Student: Which surface of the target does this nanobody cover?

Tutor: A stretch of helices and adjoining loops on a carboxymuconolactone decarboxylase family protein, with both hydrophobic and charged side chains. Every structure and binding outcome here comes from prediction, not measurement.

Student: These are the sequences, each numbered sequentially, with no antibody numbering scheme.

Target: MSRLRLLEHDEAPLAARTIYAADGTASALKRSLANAPDILETLLPFLGQIFDEGAVDLTTKELVVVRVSRLNACAYCLASHRPIALESGLPEQHVAAICDERPLDLLPDRERTIVEWVDAYVLDPGGISDELVARVLDHLRDDQLVELAVLIGATALLNHYCTAFDIPAGG

Starting binder: QVQLQESGGGLVQAGGSLRLSCAASGNPLLFYRMGWYRQAPGKEREFVAAITSKGGTNYADSVKGRFTISRDNAKNTVYLQMNSLKPEDTAVYYCASIFFDYWGQGTQVTVSS

The predicted pose of the binder on its target:
């Protein structure tokens, strides 16, 4: 069970009530964040933006989200994003490769390079080689790489939050 | 509070067309990636189409080429144009805010042969 109170609509501070659906429901993540309405108010719009299409296409973003969530062992986030990644157009064999420790050589060079960079960024950001940065910049512009770095951070934020507090999937 | 309200469903003969609408209201900061899903009796809900805030689209293979998702951000409204309808398209169609997991109540589409 969740280690945080999951506030129902009528328990939530007035400022947080705008995130509940008309029938009074909200996800467990949102109900836990309702405990801190000022944080909720700024965090949700940021998450909506960074997880949507931007300088980077949605399919590439979902590849990164799934890979980060797998590296951080977030069951909640994997359950949420595995189907979303497929719906974004990521081929099923690519989702399987990045989730299940399958050989990454099934991925095209661009996607494989991005996954390699994601792994290094998550696991040892101070140790990323100049060679790897050069290879990733062969595929991505600076603005795209900045956006992916921020997306990794946003994903990790949710991965750690949901895991540390046992936030139930689906609510 | 956030509300998604579908409209435009109904009965149509095979080969016909329908246009569904989904009006989103409440907190406008929560309407980014939107989608359509459908559920036929006795079956699980399945993905139909999605659209990003910038207009990028994706479709289930079963509807590709026949259905078109679009949006009007000024009206907070998402549309599904359904052409060349088949009896297997019969289902309740749901609008969703994908990332934030908000769902509408659904609108029935029935395609007769």
């Amino acid at each position: 069970m969740s280690r945080l109170r999951l506030l129902e609509h009528d328990e939530a501070p007035l400022a947080a009530r705008t995130i509940y659906a008309a029938d009074g429901t909200a996800s467990a993540l949102k109900r836990s964040l309702a405990n801190a309405p000022d944080i909720l108010e700024t965090l949700l719009p940021f998450l909506g933006q960074i997880f949507d299409e931007g300088a980077v296409d949605l399919t590439t973003k979902e590849l990164v989200v799934v890979r980060v969530s797998r590296l951080n062992a977030c069951a909640y986030c994997l359950a949420s994003h595995r189907p979303i990644a497929l719906e974004s157009g990521l081929p099923e064999q690519h989702v399987a490769a990045i989730c299940d420790e399958r050989p990454l050589d099934l991925l095209p060079d661009r996607e494989r390079t991005i996954v390699e960079w994601v792994d290094a960024y998550v696991l040892d950001p101070g140790g990323i080689s100049d060679e790897l940065v050069a290879r990733v910049l062969d595929h991505l512009r600076d603005d795209q790489l900045v956006e992916l770095a921020v997306l990794i951070g946003a994903t990790a934020l949710l991965n750690h939050y949901c895991t540390a507090f046992d936030i139930p999937a689906g609510g | 509070q956030v509300q998604l309200q579908e409209s435009g469903g109904g009965l149509v003969q095979a080969g016909g067309s329908l246009r569904l609408s989904c009006a989103a209201s409440g907190n406008p900061l929560l309407f980014y990636r939107m989608g359509w899903y459908r559920q036929a009796p006795g079956k699980e809900r399945e993905f139909v189409a999605a659209i990003t805030s910038k207009g990028g689209t994706n479709y289930a293979d079963s509807v590709k080429g026949r259905f078109t998702i679009s949006r009007d951000n000024a009206k907070n409204t998402v549309y599904l144009q359904m052409n060349s309808l088949k009896p297997e398209d019969t289902a309740v169609y749901y609008c969703a805010s994908i990332f934030f997991d908000y769902w509408g109540q659904g609108t029935q589409v029935t395609v007769s042969s």

The starting binder is the current lead. Is L29F/N58D likely to make it stickier toward the target?

Tutor: No, likely far less sticky. In the lead, binder L29 rests on target P45, while binder N58 touches target S88 and hydrogen-bonds to the E87 backbone. Aspartate would bring a negative charge near that glutamate, but this candidate has no reliable modelled placement, and either substitution could be responsible.

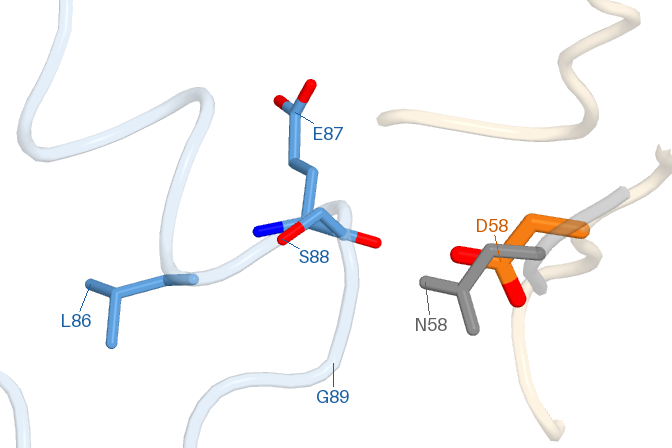
N58D beside target E87 and S88, with the old side chain gray, the new one orange and target residues blue. The close-ups each come from a single predicted structure, whose polar contacts are dashed; the text goes by what most predictions agree on, which may be fewer bonds.

Student: Is L30I favourable or unfavourable for binding?

Tutor: Neither; it looks neutral in the prediction, so the lead stays. Binder L30 lies against target L44, whereas isoleucine finds no consistent partner. That contact therefore seems to contribute little.

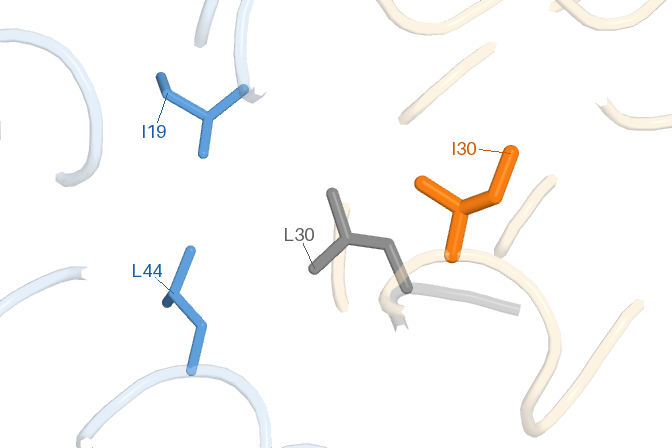
L30I with target I19 and L44.

Student: Is the R33T version a better binder than the current lead?

Tutor: No, it's predicted to be poorer. Binder R33 forms a salt bridge with target E62, lies against L58 and hydrogen-bonds to the F51 backbone. Threonine bonds to target D52 instead, and binder F99 picks up target L58 and I84. These gains apparently cannot replace arginine's reach and charge, though the binder's N-terminus also loses contacts.

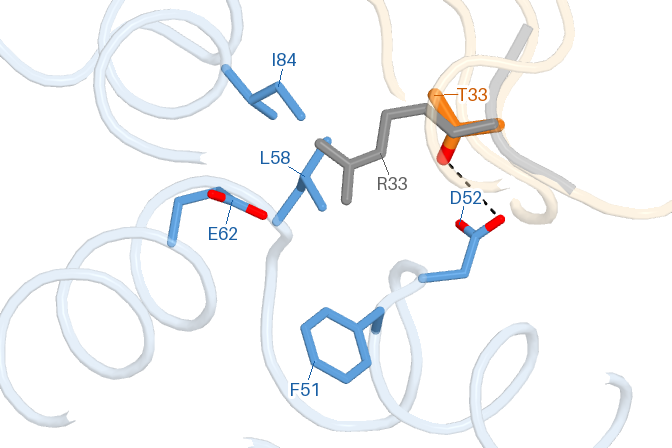
R33T among target F51, D52, L58 and E62.

Student: For L30E/G55S, which way does binding move?

Tutor: Sharply downward, by prediction. The lead's L30 touches target L44, and its G55 only grazes target E53. Charge beside a leucine may be costly, or the binder loop may need glycine's flexibility. Without a dependable model of the complex, the cause stays open.

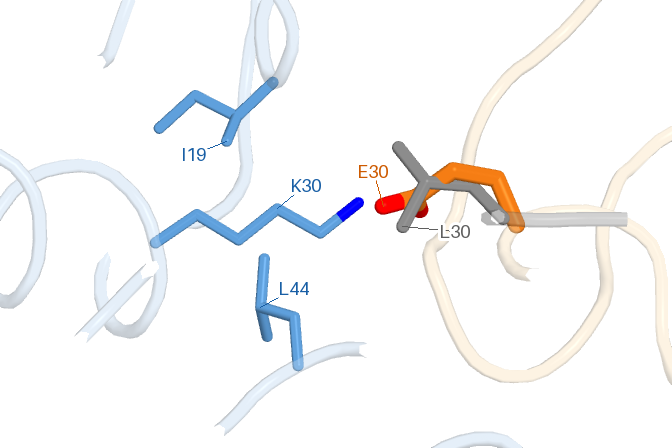
L30E near target I19, K30 and L44.

Student: Would K54P/Y102E bind more weakly than the current lead, or more strongly?

Tutor: Much more weakly, most likely. Binder Y102, in CDR3, sits against target I19, A21 and K30 and hydrogen-bonds to the I19 backbone. Glutamate trades all that for a salt bridge to target K30. In CDR2, proline keeps the lysine's contact with target E53 but loses G54. The pair alone cannot show which change matters more.

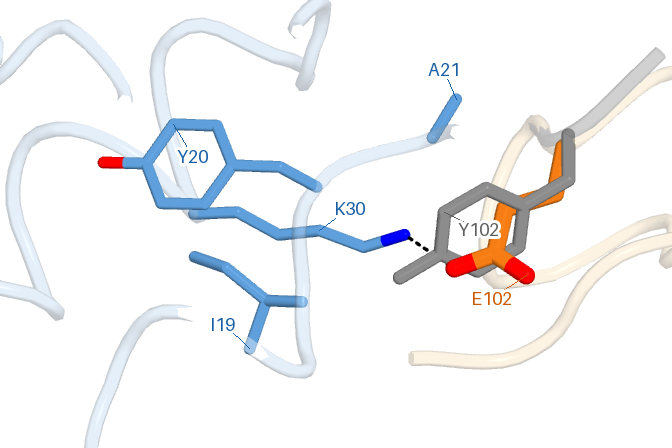
Y102E beside target I19, A21 and K30.

Student: Will Y32N/G56R let the binder engage the target more strongly?

Tutor: No, it's expected to engage about as strongly. At binder position 32, the hydrogen bond moves from the backbone of target P45 to that of G48, and contact with D52 remains. Binder R56 leans on target E53, which glycine hardly reaches. The exchanges bring no evident net gain, so neither substitution is kept.

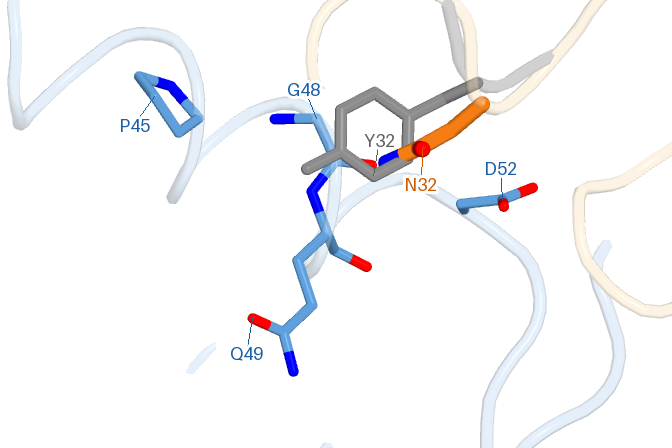
Y32N with target P45, G48, Q49 and D52.

Student: Is T52L/K54R likely to make the binder stickier?

Tutor: No, likely much less sticky. Binder T52 hydrogen-bonds to target E53, and binder K54 lies along target E53 and G54. Leucine lacks the hydroxyl for that bond, a plausible cost. However, the candidate's position on the target is uncertain, and arginine may contribute too.

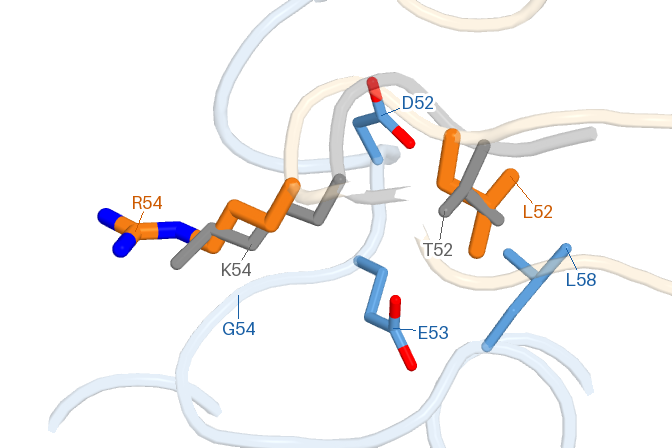
T52L/K54R by target D52, E53, G54 and L58.

Student: How does T52I/G55E come out, favourable or unfavourable?

Tutor: Strongly unfavourable, as computed, with no trustworthy bound arrangement. Isoleucine keeps threonine's branching but lacks the hydroxyl that bonds to target E53, while binder E55 would put an acid near that same glutamate. Either could hurt.

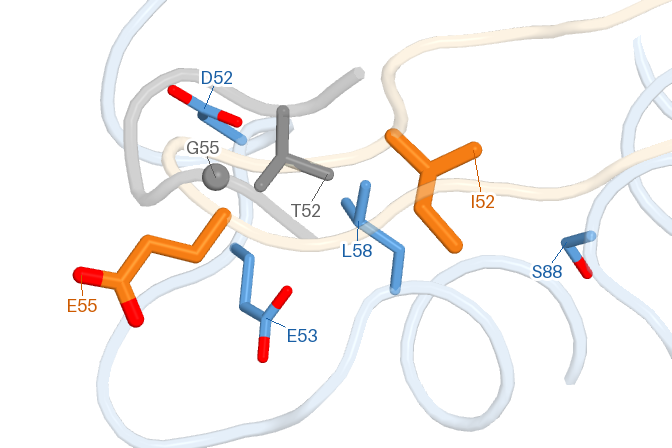
T52I/G55E near target D52, E53, L58 and S88.

Student: Does G55E/Y102L make a better binder than the current lead?

Tutor: No, a poorer one is predicted. Binder E55, like glycine, only brushes target E53. Binder L102 keeps target A21 but gives up the tyrosine's contacts with I19 and K30, including the hydrogen bond. That loss is a reasonable suspect, although it isn't isolated.

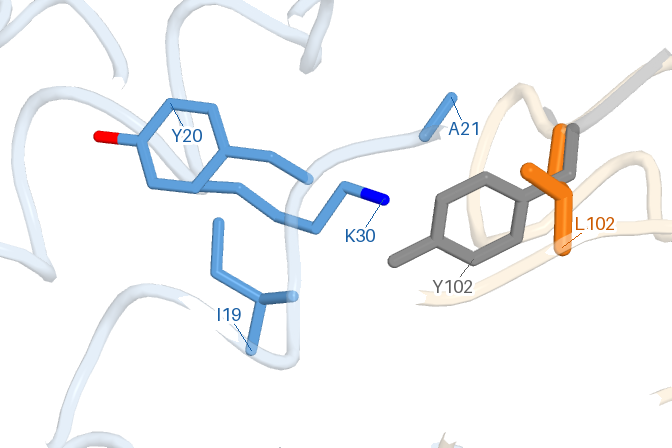
Y102L with target I19, A21 and K30.

Student: In which direction, if any, does F100W/Y102E shift binding?

Tutor: Downward: predicted binding deteriorates greatly. Tryptophan keeps the hold of binder F100 on target L44 and G48 and its backbone bond to K30, adding packing against K30 and L47. Binder E102 again retains only a salt bridge, and binder V2 and Y32 lose hydrogen bonds. The extra packing doesn't rescue the pair.

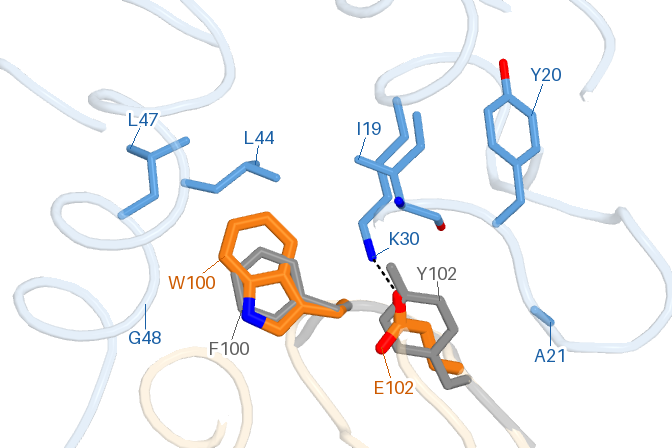
F100W/Y102E among target I19, K30, L44, L47 and G48.

Student: Would S53R/F100I be weaker or stronger than the current lead?

Tutor: Far weaker, most likely. Binder S53 bonds to target D52 through both backbone and side chain, and arginine keeps only the backbone bond. Binder I100 still meets target K30 and G48 but no longer reaches L44. Binder Q1 also loses packing, so the cost may be spread over several places.

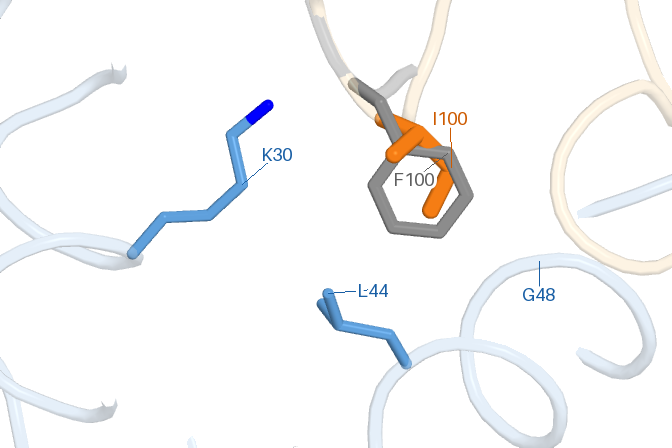
F100I beside target K30, L44 and G48.

Student: Will the binder engage more strongly with Y32Q/F99Y?

Tutor: No, about as strongly in the prediction, so the lead is unchanged. Binder Q32 behaves like the earlier asparagine, bonding to the target's G48 backbone and touching D52. Binder Y99 keeps target F51 and H81 but loses L47, which binder F100 picks up, perhaps compensating.

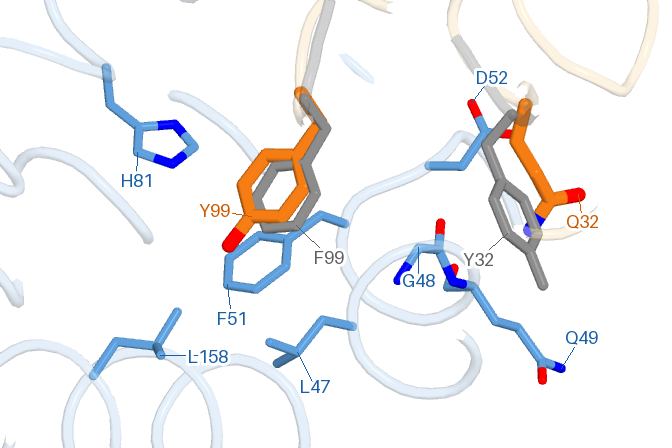
Y32Q/F99Y with target L47, G48, F51, D52 and H81.

Student: Is Y102E alone likely to make the binder stickier?

Tutor: No, likely far less sticky. The salt bridge to target K30 replaces the tyrosine's packing and its bond to the target's I19 backbone, and binder Q1 loses target A21 and A22. An exposed charge pair competes with water and is probably poor payment for a well-seated ring. This substitution could by itself account for both earlier drops involving it.

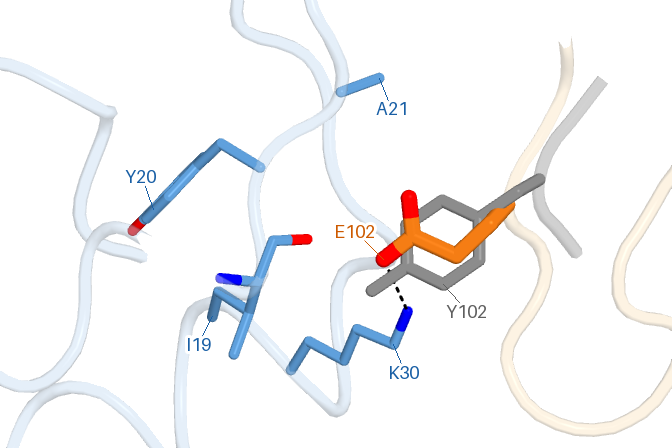
Y102E against target I19, Y20, A21 and K30.

Student: Is T52K/S53K favourable for binding, or unfavourable?

Tutor: Very unfavourable, by prediction. Lysines might seem suited to target D52 and E53, but they remove the small hydroxyl groups that bond to those acids. Fit may matter more than charge here, though no convincing docked structure emerges to confirm it.

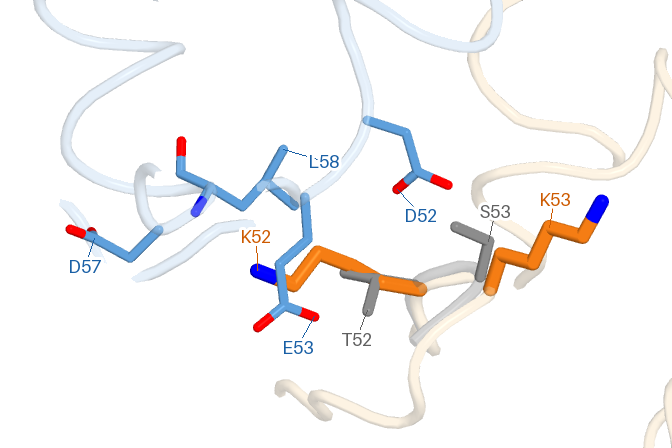
T52K/S53K laid onto the earlier design's pose, near target D52, E53, D57 and L58.

Student: Is the L29D/G56S version a better binder than the current lead?

Tutor: Yes, it's the better binder by prediction, and becomes the current lead. Binder D29 touches target P45, as leucine does. Binder S56 turns glycine's glancing contact with target E53 into a hydrogen bond, and binder K54 gains one to the target's G54 backbone. Those bonds offer an explanation, but neither substitution appears alone.

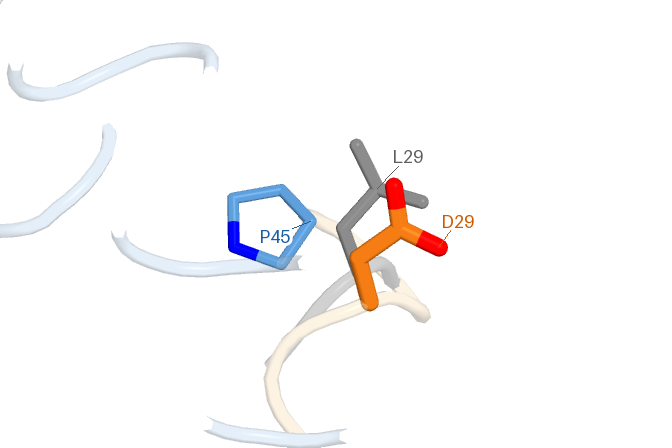
L29D next to target P45.

Student: With Y32K added, which way does binding go?

Tutor: Upward: predicted binding improves, and Y32K joins the lead. Lysine keeps the tyrosine's contacts with target G48 and D52 but drops Q49. Its positive charge may suit the nearby aspartate, which would fit the lack of gain in candidates carrying asparagine or glutamine, although no salt bridge appears. Elsewhere, binder V2 gains target I19, binder F100 gains target L47, and binder Y102 loses target A21.

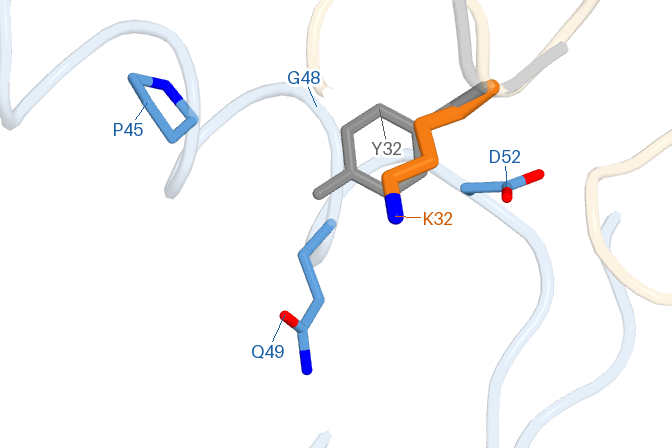
Y32K among target P45, G48, Q49 and D52.

Student: Would D29Y/T52S be weaker than this lead, or stronger?

Tutor: Stronger, most likely, and both substitutions are carried forward. Binder Y29 covers target L44 as well as P45, while binder L30 releases L44 and binder F100 releases target L47. Binder S52 keeps the hydrogen bond to target E53 but sheds the threonine's contact with L58. Broader hydrophobic cover or an easier CDR2 fit could explain the gain.

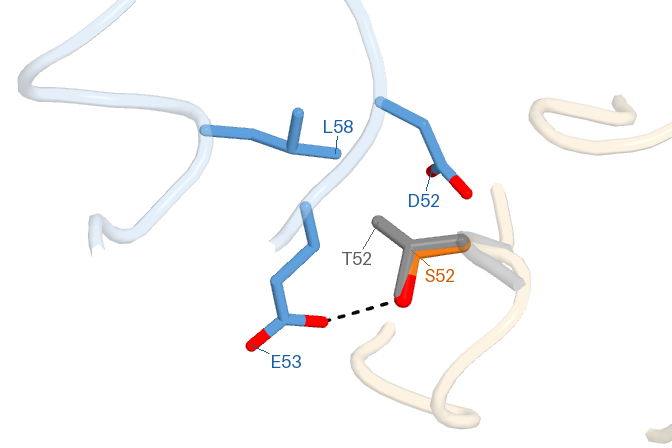
T52S beside target D52, E53 and L58.

Student: Which design is best overall?

Tutor: That one, which is L29Y/Y32K/T52S/G56S relative to the start. Its predicted binding is far better than the starting binder's, and its interface is modelled with confidence.

Final binder: QVQLQESGGGLVQAGGSLRLSCAASGNPYLFKRMGWYRQAPGKEREFVAAISSKGSTNYADSVKGRFTISRDNAKNTVYLQMNSLKPEDTAVYYCASIFFDYWGQGTQVTVSS

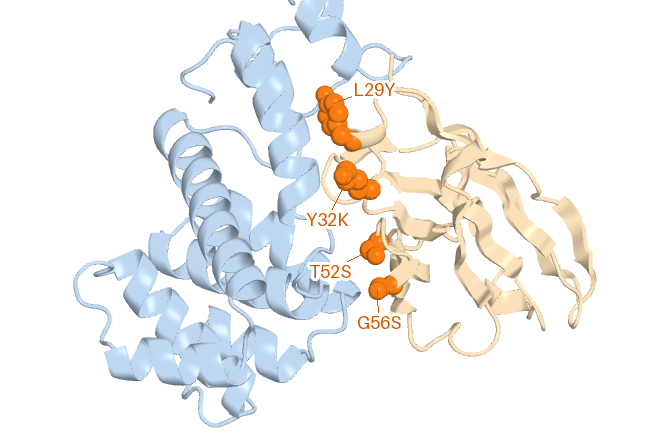
The whole final complex, with the target pale blue, the binder pale orange and side chains that differ from the start as orange spheres.

Student: So what does this target want from a binder?

Tutor: The predictions favour small hydroxyl side chains in CDR2, with binder S52, S53 and S56 hydrogen-bonding to target D52 and E53. In CDR1 they favour long, positive side chains: binder R33 reaches target E62, and binder K32 lies against target D52, bonding to Q49 in the final model. Binder Y29 covers target L44 and P45, though its benefit is seen only together with T52S.

In CDR3 they favour keeping the aromatics. Binder F99 meets target L47, F51 and H81, binder F100 meets target L44 and G48, and binder Y102 meets target I19 and K30. Framework contacts also persist, from binder V2 to the backbone of target Y20 and A22 and from binder Y37 and F47 to target E87, but no candidate varies those positions.

The clearest things to avoid are R33T and Y102E, each of which lowers predicted binding alone. Larger side chains at binder positions 52 and 53, even positive ones, and replacements for binder G55 also look risky, although that evidence comes only from paired substitutions.